The target was a LexA family protein from Lacticaseibacillus.

Target sequence: MRMLTPKQWRDRYIKILTLIDQSLDYQGCPPTLDSMGDKLHLSKSSVQVALVHMRRNGLVNWDRNAPRSLWVTEKGVSLYEEALHD

Starting antibody Fv, with heavy (H:) and light (L:) chains each numbered sequentially: VH: QVQLVQSGAEVKKPGSSVKVSCKASGGSIKYYAVSWVRQAPGQGLEYLGYIVAWIDFTRYNQKFKGRVTITADKSTSTAYMELSSLRSEDTAVYYCARSGPSKRGPTPFGYWGQGTMVTVSS VL: DVVMTQSPLSLPVTLGQPASISCRSSQSLVDVYGKSLLYWFQQRPGQSPRRLIYKASNRDSGVPDRFSGSGSGTDFTLKISRVEAEDVGVYYCMQTLQNPPTFGQGTKLEIK

This is the structural model for those sequences.
């Protein structure tokens, strides 16, 4: 059984937030689960689990009724900006 | 505050290569896009590509057809742009730019280096 | 590539008067969230570009409030409410929605 440390979870959150932000800035749409998995070397299901965790922690959100509706919340932006100063 | 300091001016012969460095201080490049843009004398701005170092992701302007290579060294907070098979029309000031702050996280071209003049002449 | 067309290319202005610079894109710059991926930069003589406006209308920190951006889709405007001597330089718009990012030709703002 593999367990990530709090620092490892934070690094994963920042990577996912970075991928979302980059895709919105350069492609005008959120990234697909497949593209995030490819870039993070994670399975599609592992990315999905991480996103659900992030939503529960208020870092991202989406509308289940709208395709490609994933976005970063104000709290998620704050976490990302903290990493800018690390 | 983030500062981007670029390597010094270079004079090159046609057919050679140039590698320009861009070192960040007061911040990191690890999670941010570092873009490269050039400006020929008296001309406008032209995009070359960018790198996001932590995921080893690069994206290039296809116009340069593999002549441009962008790399980064996370440990020294330094990005590099190498342009090969130089021609006289490659004479320009080369700028690096890192994503900078906004209300919705980092956005492109927020911090700029001072520029590096590359002159290609026979 | 997306063509970004600025007008005017040369803009002489009397100190204290307003200035307006137009930027038009060959394609819509609207993302899936309704935001336009359009940016404005100022390049003073002999200096690196400096970002003024991100995503059409958001002023960067430290940019004077006399600068404002507006527009959406394909038609955008940078306004300076009262031109100051330090505003001399070349102004560029840029889009990032389509690869490669592309810049307008620039608008040279001059006093008098």
């Amino acid at each position: 059984m593999r367990m990530l440390t709090p620092k490892q979870w934070r690094d994963r959150y920042i990577k996912i937030l970075t991928l979302i932000d980059q895709s919105l800035d350069y492609q005008g749409c959120p990234p697909t689960l497949d593209s995030m998995g490819d870039k993070l070397h994670l399975s599609k299901s592992s990315v999905q689990v991480a996103l659900v965790h992030m939503r529960r922690n208020g870092l991202v959100n989406w509308d289940r009724n709208a395709p490609r509706s994933l976005w970063v919340t104000e709290k998620g932006v704050s976490l990302y900006e903290e990493a800018l100063h690390d | 505050q983030v500062q981007l300091v670029q390597s010094g001016a270079e004079v090159k012969k046609p057919g050679s290569s140039v590698k320009v460095s861009c070192k960040a201080s007061g911040g990191s490049i690890k999670y941010y896009a570092v873009s490269w843009v050039r400006q020929a004398p008296g001309q406008g701005l032209e995009y070359l590509g960018y790198i996001v170092a932590w995921i080893d992701f690069t994206r290039y302007n296809q116009k340069f057809k593999g002549r441009v290579t962008i790399t980064a060294d996370k440990s020294t907070s330094t990005a590099y742009m190498e342009l090969s098979s130089l021609r006289s029309e490659d004479t320009a000031v080369y700028y690096c730019a890192r994503s900078g702050p906004s209300k919705r996280g980092p956005t492109p071209f927020g911090y700029w280096g001072q520029g590096t003049m590359v002159t290609v002449s026979s | 590539d997306v063509v970004m067309t600025q007008s005017p290319l040369s803009l002489p202005v009397t100190l204290g008067q307003p200035a307006s610079i137009s930027c038009r894109s060959s394609q819509s710059l609207v993302d899936v969230y309704g935001k336009s991926l359009l940016y404005w930069f100022q390049q003073r003589p002999g200096q690196s570009p400096r970002r003024l406006i991100y995503k059409a209308s958001n002023r960067d920190s430290g940019v004077p409030d006399r600068f404002s951006g507006s527009g959406s889709g394909t038609d955008f405007t940078l306004k300076i409410s009262r031109v100051e001597a330090e505003d001399v330089g070349v102004y560029y718009c840029m889009q990032t929605l389509q690869n490669p990012p592309t810049f307008g030709q620039g608008t040279k703002l001059e006093i008098k």

All structures and effects described here came from computation, and none was measured in an experiment.

The first trial made H:Y50→W in CDR-H2, where the tyrosine hydrogen-bonded to target Q22 and packed against both Q22 and Y26. The predicted interaction lost strength against the starting design, which remained the reference, meaning the best design so far. The variant could not be placed reliably on the target. The indole probably fitted poorly, and it lacked the hydroxyl that had reached Q22.

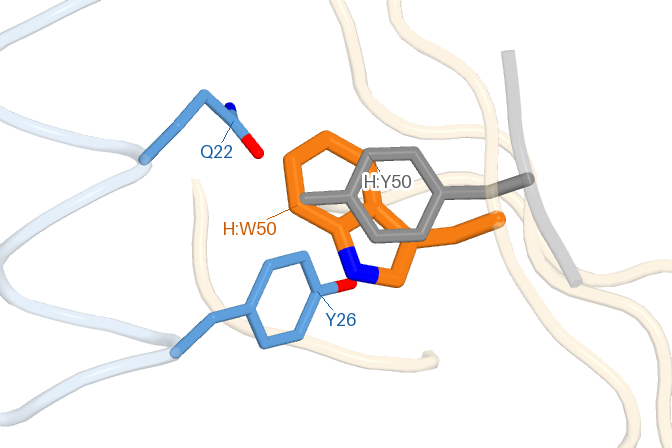
H:Y50→W beside target Q22 and Y26, with the old side chain in gray, the new one in orange and target residues in blue. Each close-up shows one of several predicted models, with close polar atoms joined by dashes; only those that persist from model to model count as bonds in the text.

Next came L:L97→H in CDR-L3, at a leucine that only grazed target Y26, Q27 and G28. Binding was expected to decrease relative to the reference. The modelled complex was too uncertain to interpret, and the leucine's faint contacts did not explain the loss.

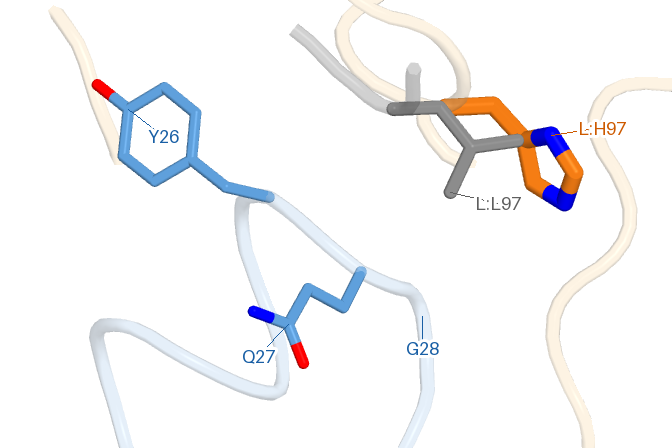
L:L97→H with target Y26, Q27 and G28.

In CDR-H3, H:P106→T replaced a proline that rested against target Y80 and L84. The substitution tightened predicted binding and was carried forward. The threonine packed against target D21, hydrogen-bonded to it through both backbone and side chain, and also bonded to D25. Proline has neither an amide hydrogen nor a hydroxyl, so the gain plausibly came from offering donors to these carboxylates, which lay a helical turn apart.

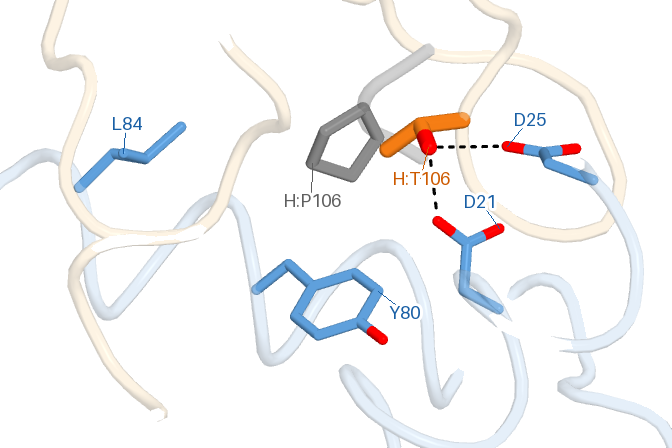
H:P106→T with target D21, D25, Y80 and L84.

L:T96→Y changed a CDR-L3 threonine that hydrogen-bonded to the backbone of target D25 and lay against Y26. The computed interaction was far weaker than that of the reference. No dependable binding geometry emerged. A residue close enough to reach the target's main chain with a short hydroxyl probably had little room for a ring.

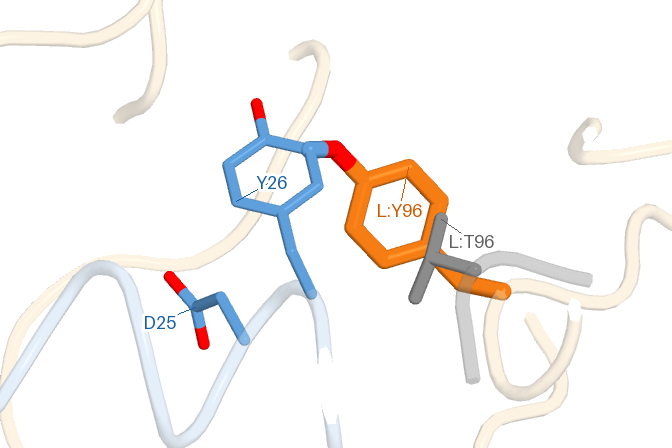
L:T96→Y with target D25 and Y26.

In CDR-L1, L:Y33→L replaced a tyrosine that touched target L24, S69 and W71 and hydrogen-bonded to the backbone of S69 and L70. Binding was expected to fall below that of the reference. Leucine kept the packing partners but made no hydrogen bonds, which suggested that the tyrosine's hydroxyl mattered. Elsewhere, H:W54 took over from H:I55 against target T18, and L:T96 lost its packing with Y26.

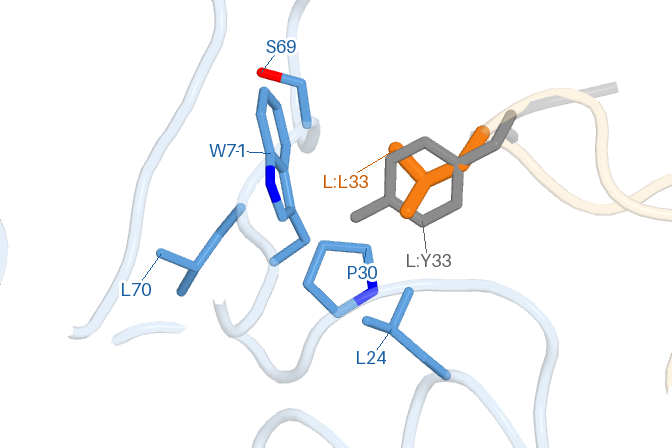
L:Y33→L with target L24, P30, S69, L70 and W71.

H:T106→S removed the methyl group from the threonine bonded to target D21 and D25. This loosened predicted binding, and threonine stayed. Although serine still had a hydroxyl, it only brushed D21, Q22 and D25. The branched side chain probably supplied packing and held the hydroxyl in a useful orientation.

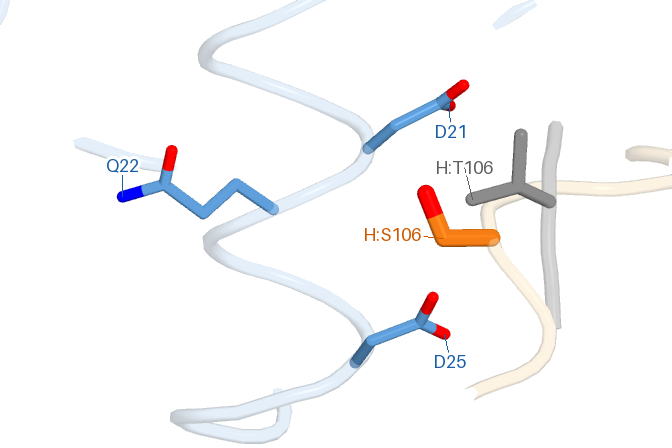
H:T106→S with target D21, Q22 and D25.

Also in CDR-H3, H:S99→D altered a serine that had no persistent contact with the target. The modelled interaction gained strength, and the variant became the reference. The aspartate packed against target Y26 and hydrogen-bonded to it, presumably accepting from the phenolic hydroxyl. It also brought a negative charge close to target D25, a cost that the new contact apparently outweighed.

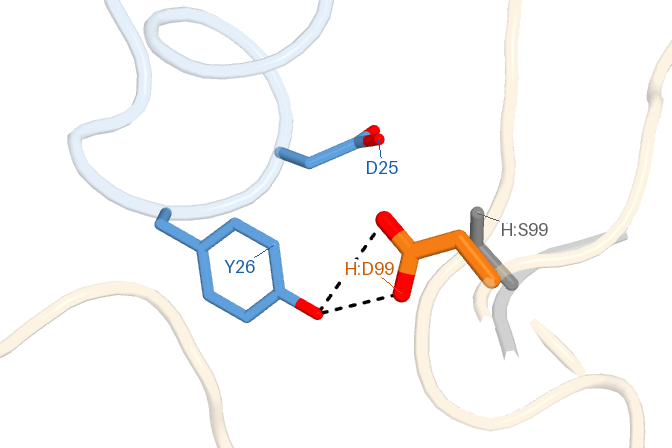
H:S99→D with target D25 and Y26.

H:G105→N added a side chain where CDR-H3 skimmed target D21 and V77. Binding was expected to decrease relative to the reference. The asparagine packed against D21, and L:Y33 gained contact with target P30, so the contacts did not account for the result. The loop may have needed the backbone freedom of glycine.

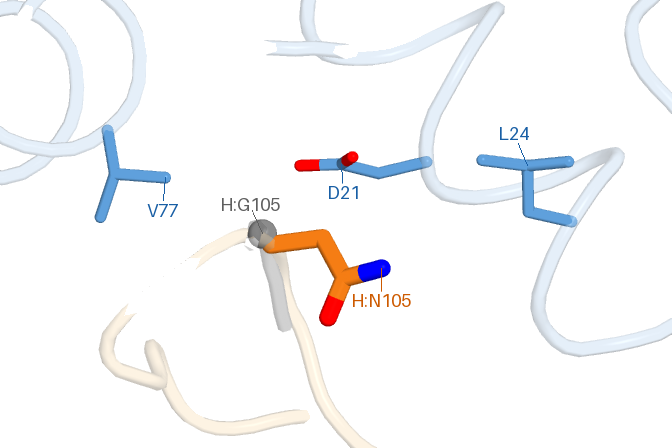
H:G105→N with target D21, L24 and V77.

H:I55→V shortened a CDR-H2 isoleucine lying across target K15, T18 and L19. The substitution left predicted binding about the same, and the reference was unchanged. Valine retained only the contact with L19, suggesting that this hydrophobic pairing was the useful part and that the reach to K15 and T18 added little.

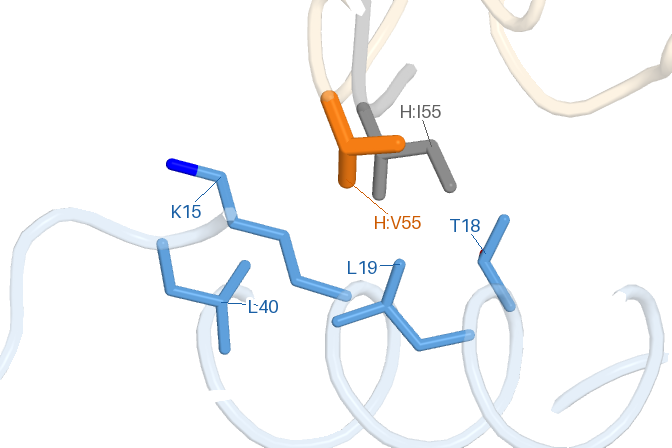
H:I55→V with target K15, T18, L19 and L40.

L:T96→F returned to the threonine that engaged the backbone of target D25 and packed with Y26. The predicted interaction lost a great deal of strength against the reference. As with tyrosine, the model gave no trustworthy arrangement of the complex. Rings with and without a hydroxyl had fared alike, pointing to excess bulk, loss of the threonine's hydrogen bond, or both.

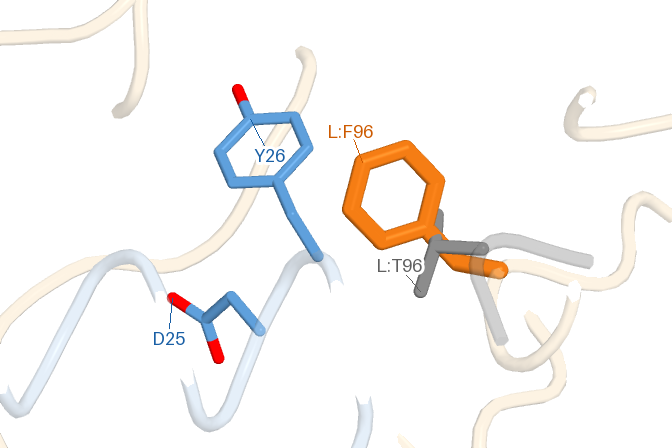
L:T96→F with target D25 and Y26.

L:V32→R replaced a CDR-L1 valine that sat against target G28 and C29 and shared a main-chain hydrogen bond with G28. Binding was expected to drop far below that of the reference. Arginine kept that bond, packed against target C29, P30 and R68, and bonded to the backbone of P67 and R68. H:R104 also gained a bond to the backbone of target V72, and L:K55 a salt bridge with D25. However, H:T106 lost its hydrogen bonds to D21 and H:D99 its packing with Y26. Accommodating the arginine may have shifted the binder away from these more valuable contacts.

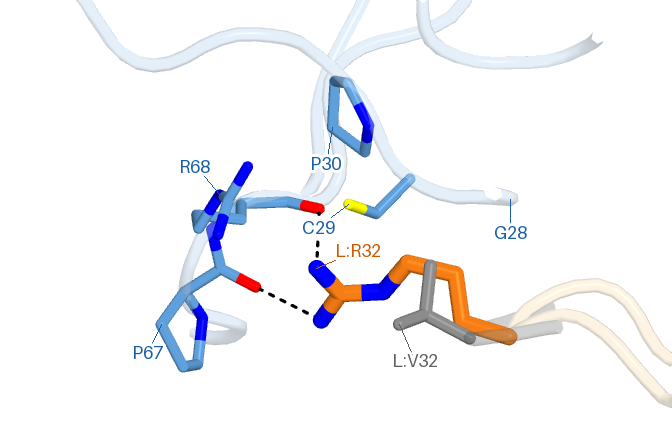
L:V32→R with target G28, C29, P30, P67 and R68.

In CDR-H2, H:F57→D exchanged a phenylalanine that leaned on target Q22 and K39. Built into the reference, it tightened modelled binding and was kept. The aspartate still packed against K39 and now formed a salt bridge with it. A carboxylate probably suited this lysine better than a ring did, because it complemented the charge as well.

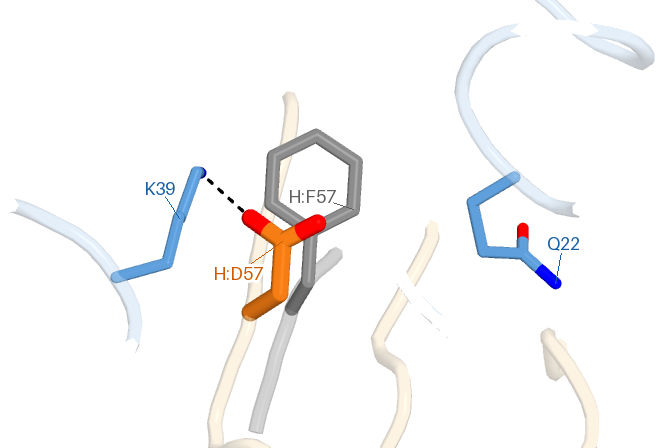
H:F57→D with target Q22 and K39.

L:V32→L put a larger aliphatic residue in place of the valine against target G28 and C29. The computed interaction roughly kept the strength of the reference, and valine was retained. Leucine preserved the main-chain bond to G28 and packed against C29 and R68, while L:Y33 lost contact with target W71. Unlike arginine, it left the CDR-H3 contacts intact, which may be why it was tolerated.

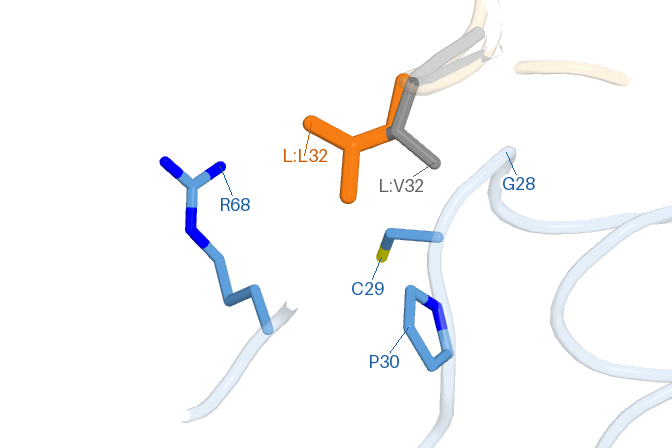
L:V32→L with target G28, C29, P30 and R68.

H:W54→A removed a CDR-H2 indole that lay against target D11 and K15. Binding was expected to increase, and this variant became the reference. Alanine scarcely reached K15, but H:R104 gained a salt bridge with target E74 and a hydrogen bond to the backbone of V72. Meanwhile H:Y31 lost its packing with target L84, as did L:Y33 with W71. The benefit was probably indirect, with the smaller residue letting the Fv settle differently.

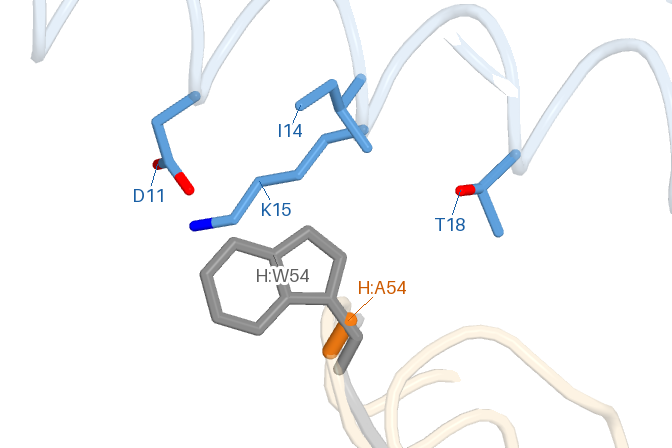
H:W54→A with target D11, I14, K15 and T18.

L:L97→K revisited the leucine at the fringe of target Y26, Q27 and G28. The substitution preserved predicted binding at about the same level and was not adopted. Lysine made equally faint contact with the same residues, and its flexible side chain could presumably leave the charge in solvent.

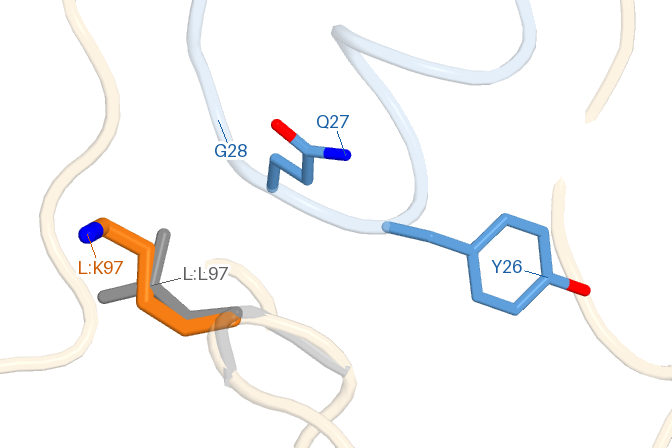
L:L97→K with target Y26, Q27 and G28.

L:T96→F was then tried on the reference that now carried H:D57 and H:A54, where the threonine still bonded to the backbone of target D25 and touched Y26. The predicted interaction again became far weaker. This time the phenylalanine could be placed, and it packed against Y26 without the hydrogen bond. H:D99 gained a bond to target Q22 but lost its packing with Y26, and H:T106 lost its packing with D21. The ring thus seemed both to remove a polar anchor and to disturb CDR-H3.

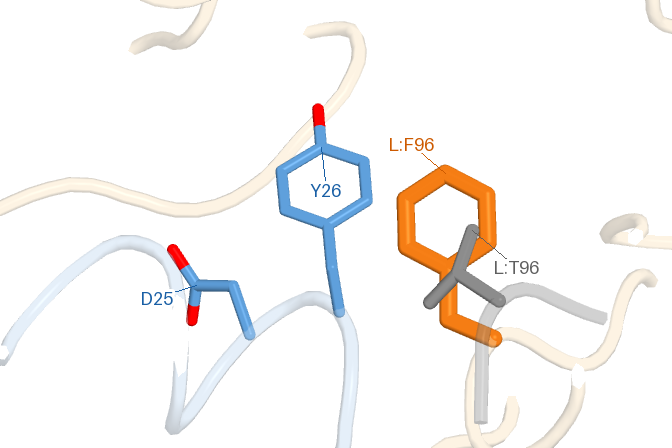
L:T96→F in the updated reference, with target D25 and Y26.

The best design overall was H:W54→A + H:F57→D + H:S99→D + H:P106→T. It was predicted to bind far better than the starting design, and its interface was modelled with confidence.

Final sequence: VH: QVQLVQSGAEVKKPGSSVKVSCKASGGSIKYYAVSWVRQAPGQGLEYLGYIVAAIDDTRYNQKFKGRVTITADKSTSTAYMELSSLRSEDTAVYYCARDGPSKRGTTPFGYWGQGTMVTVSS VL: DVVMTQSPLSLPVTLGQPASISCRSSQSLVDVYGKSLLYWFQQRPGQSPRRLIYKASNRDSGVPDRFSGSGSGTDFTLKISRVEAEDVGVYYCMQTLQNPPTFGQGTKLEIK

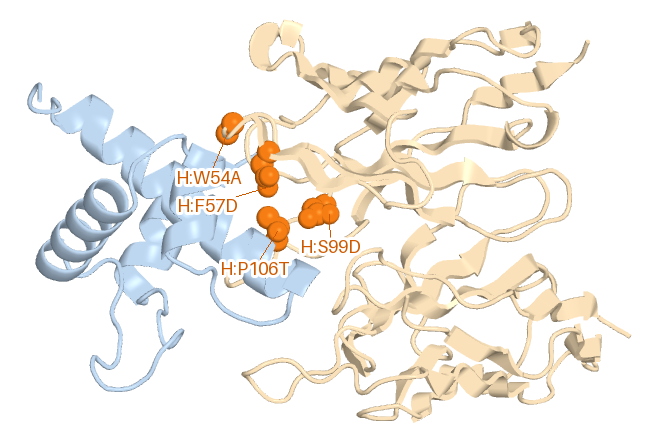
The whole final complex, with the target in pale blue, the binder in pale orange and the side chains that differ from the start as orange spheres.

Taken together, the predictions favored a binder centred on the target's helical stretch from D21 to Y26 and the loop just after it. Target D21 and D25 were best served by threonine at H:106, in preference to proline or serine. Target Y26 took a hydrogen bond from aspartate at H:99 and was surrounded by H:A33, H:Y50, H:P108, L:T96 and L:P101, with the small, polar L:T96 also holding the backbone of D25. In CDR-L1, the models preferred valine or leucine at L:32 against the target's G28 and C29 loop, and tyrosine over leucine at L:33 beside target L24.

Around this core, they favored a carboxylate at H:57 facing target K39, isoleucine or valine at H:55 against L19, alanine over tryptophan at H:54, and glycine over asparagine at H:105. They weighed most heavily against aromatic rings at L:96 and arginine at L:32, and also against tryptophan at H:50 and histidine at L:97, although lysine was tolerated there. Extra contacts at the edge did not improve predicted binding when the hold on target D21 and Y26 was weakened along with them.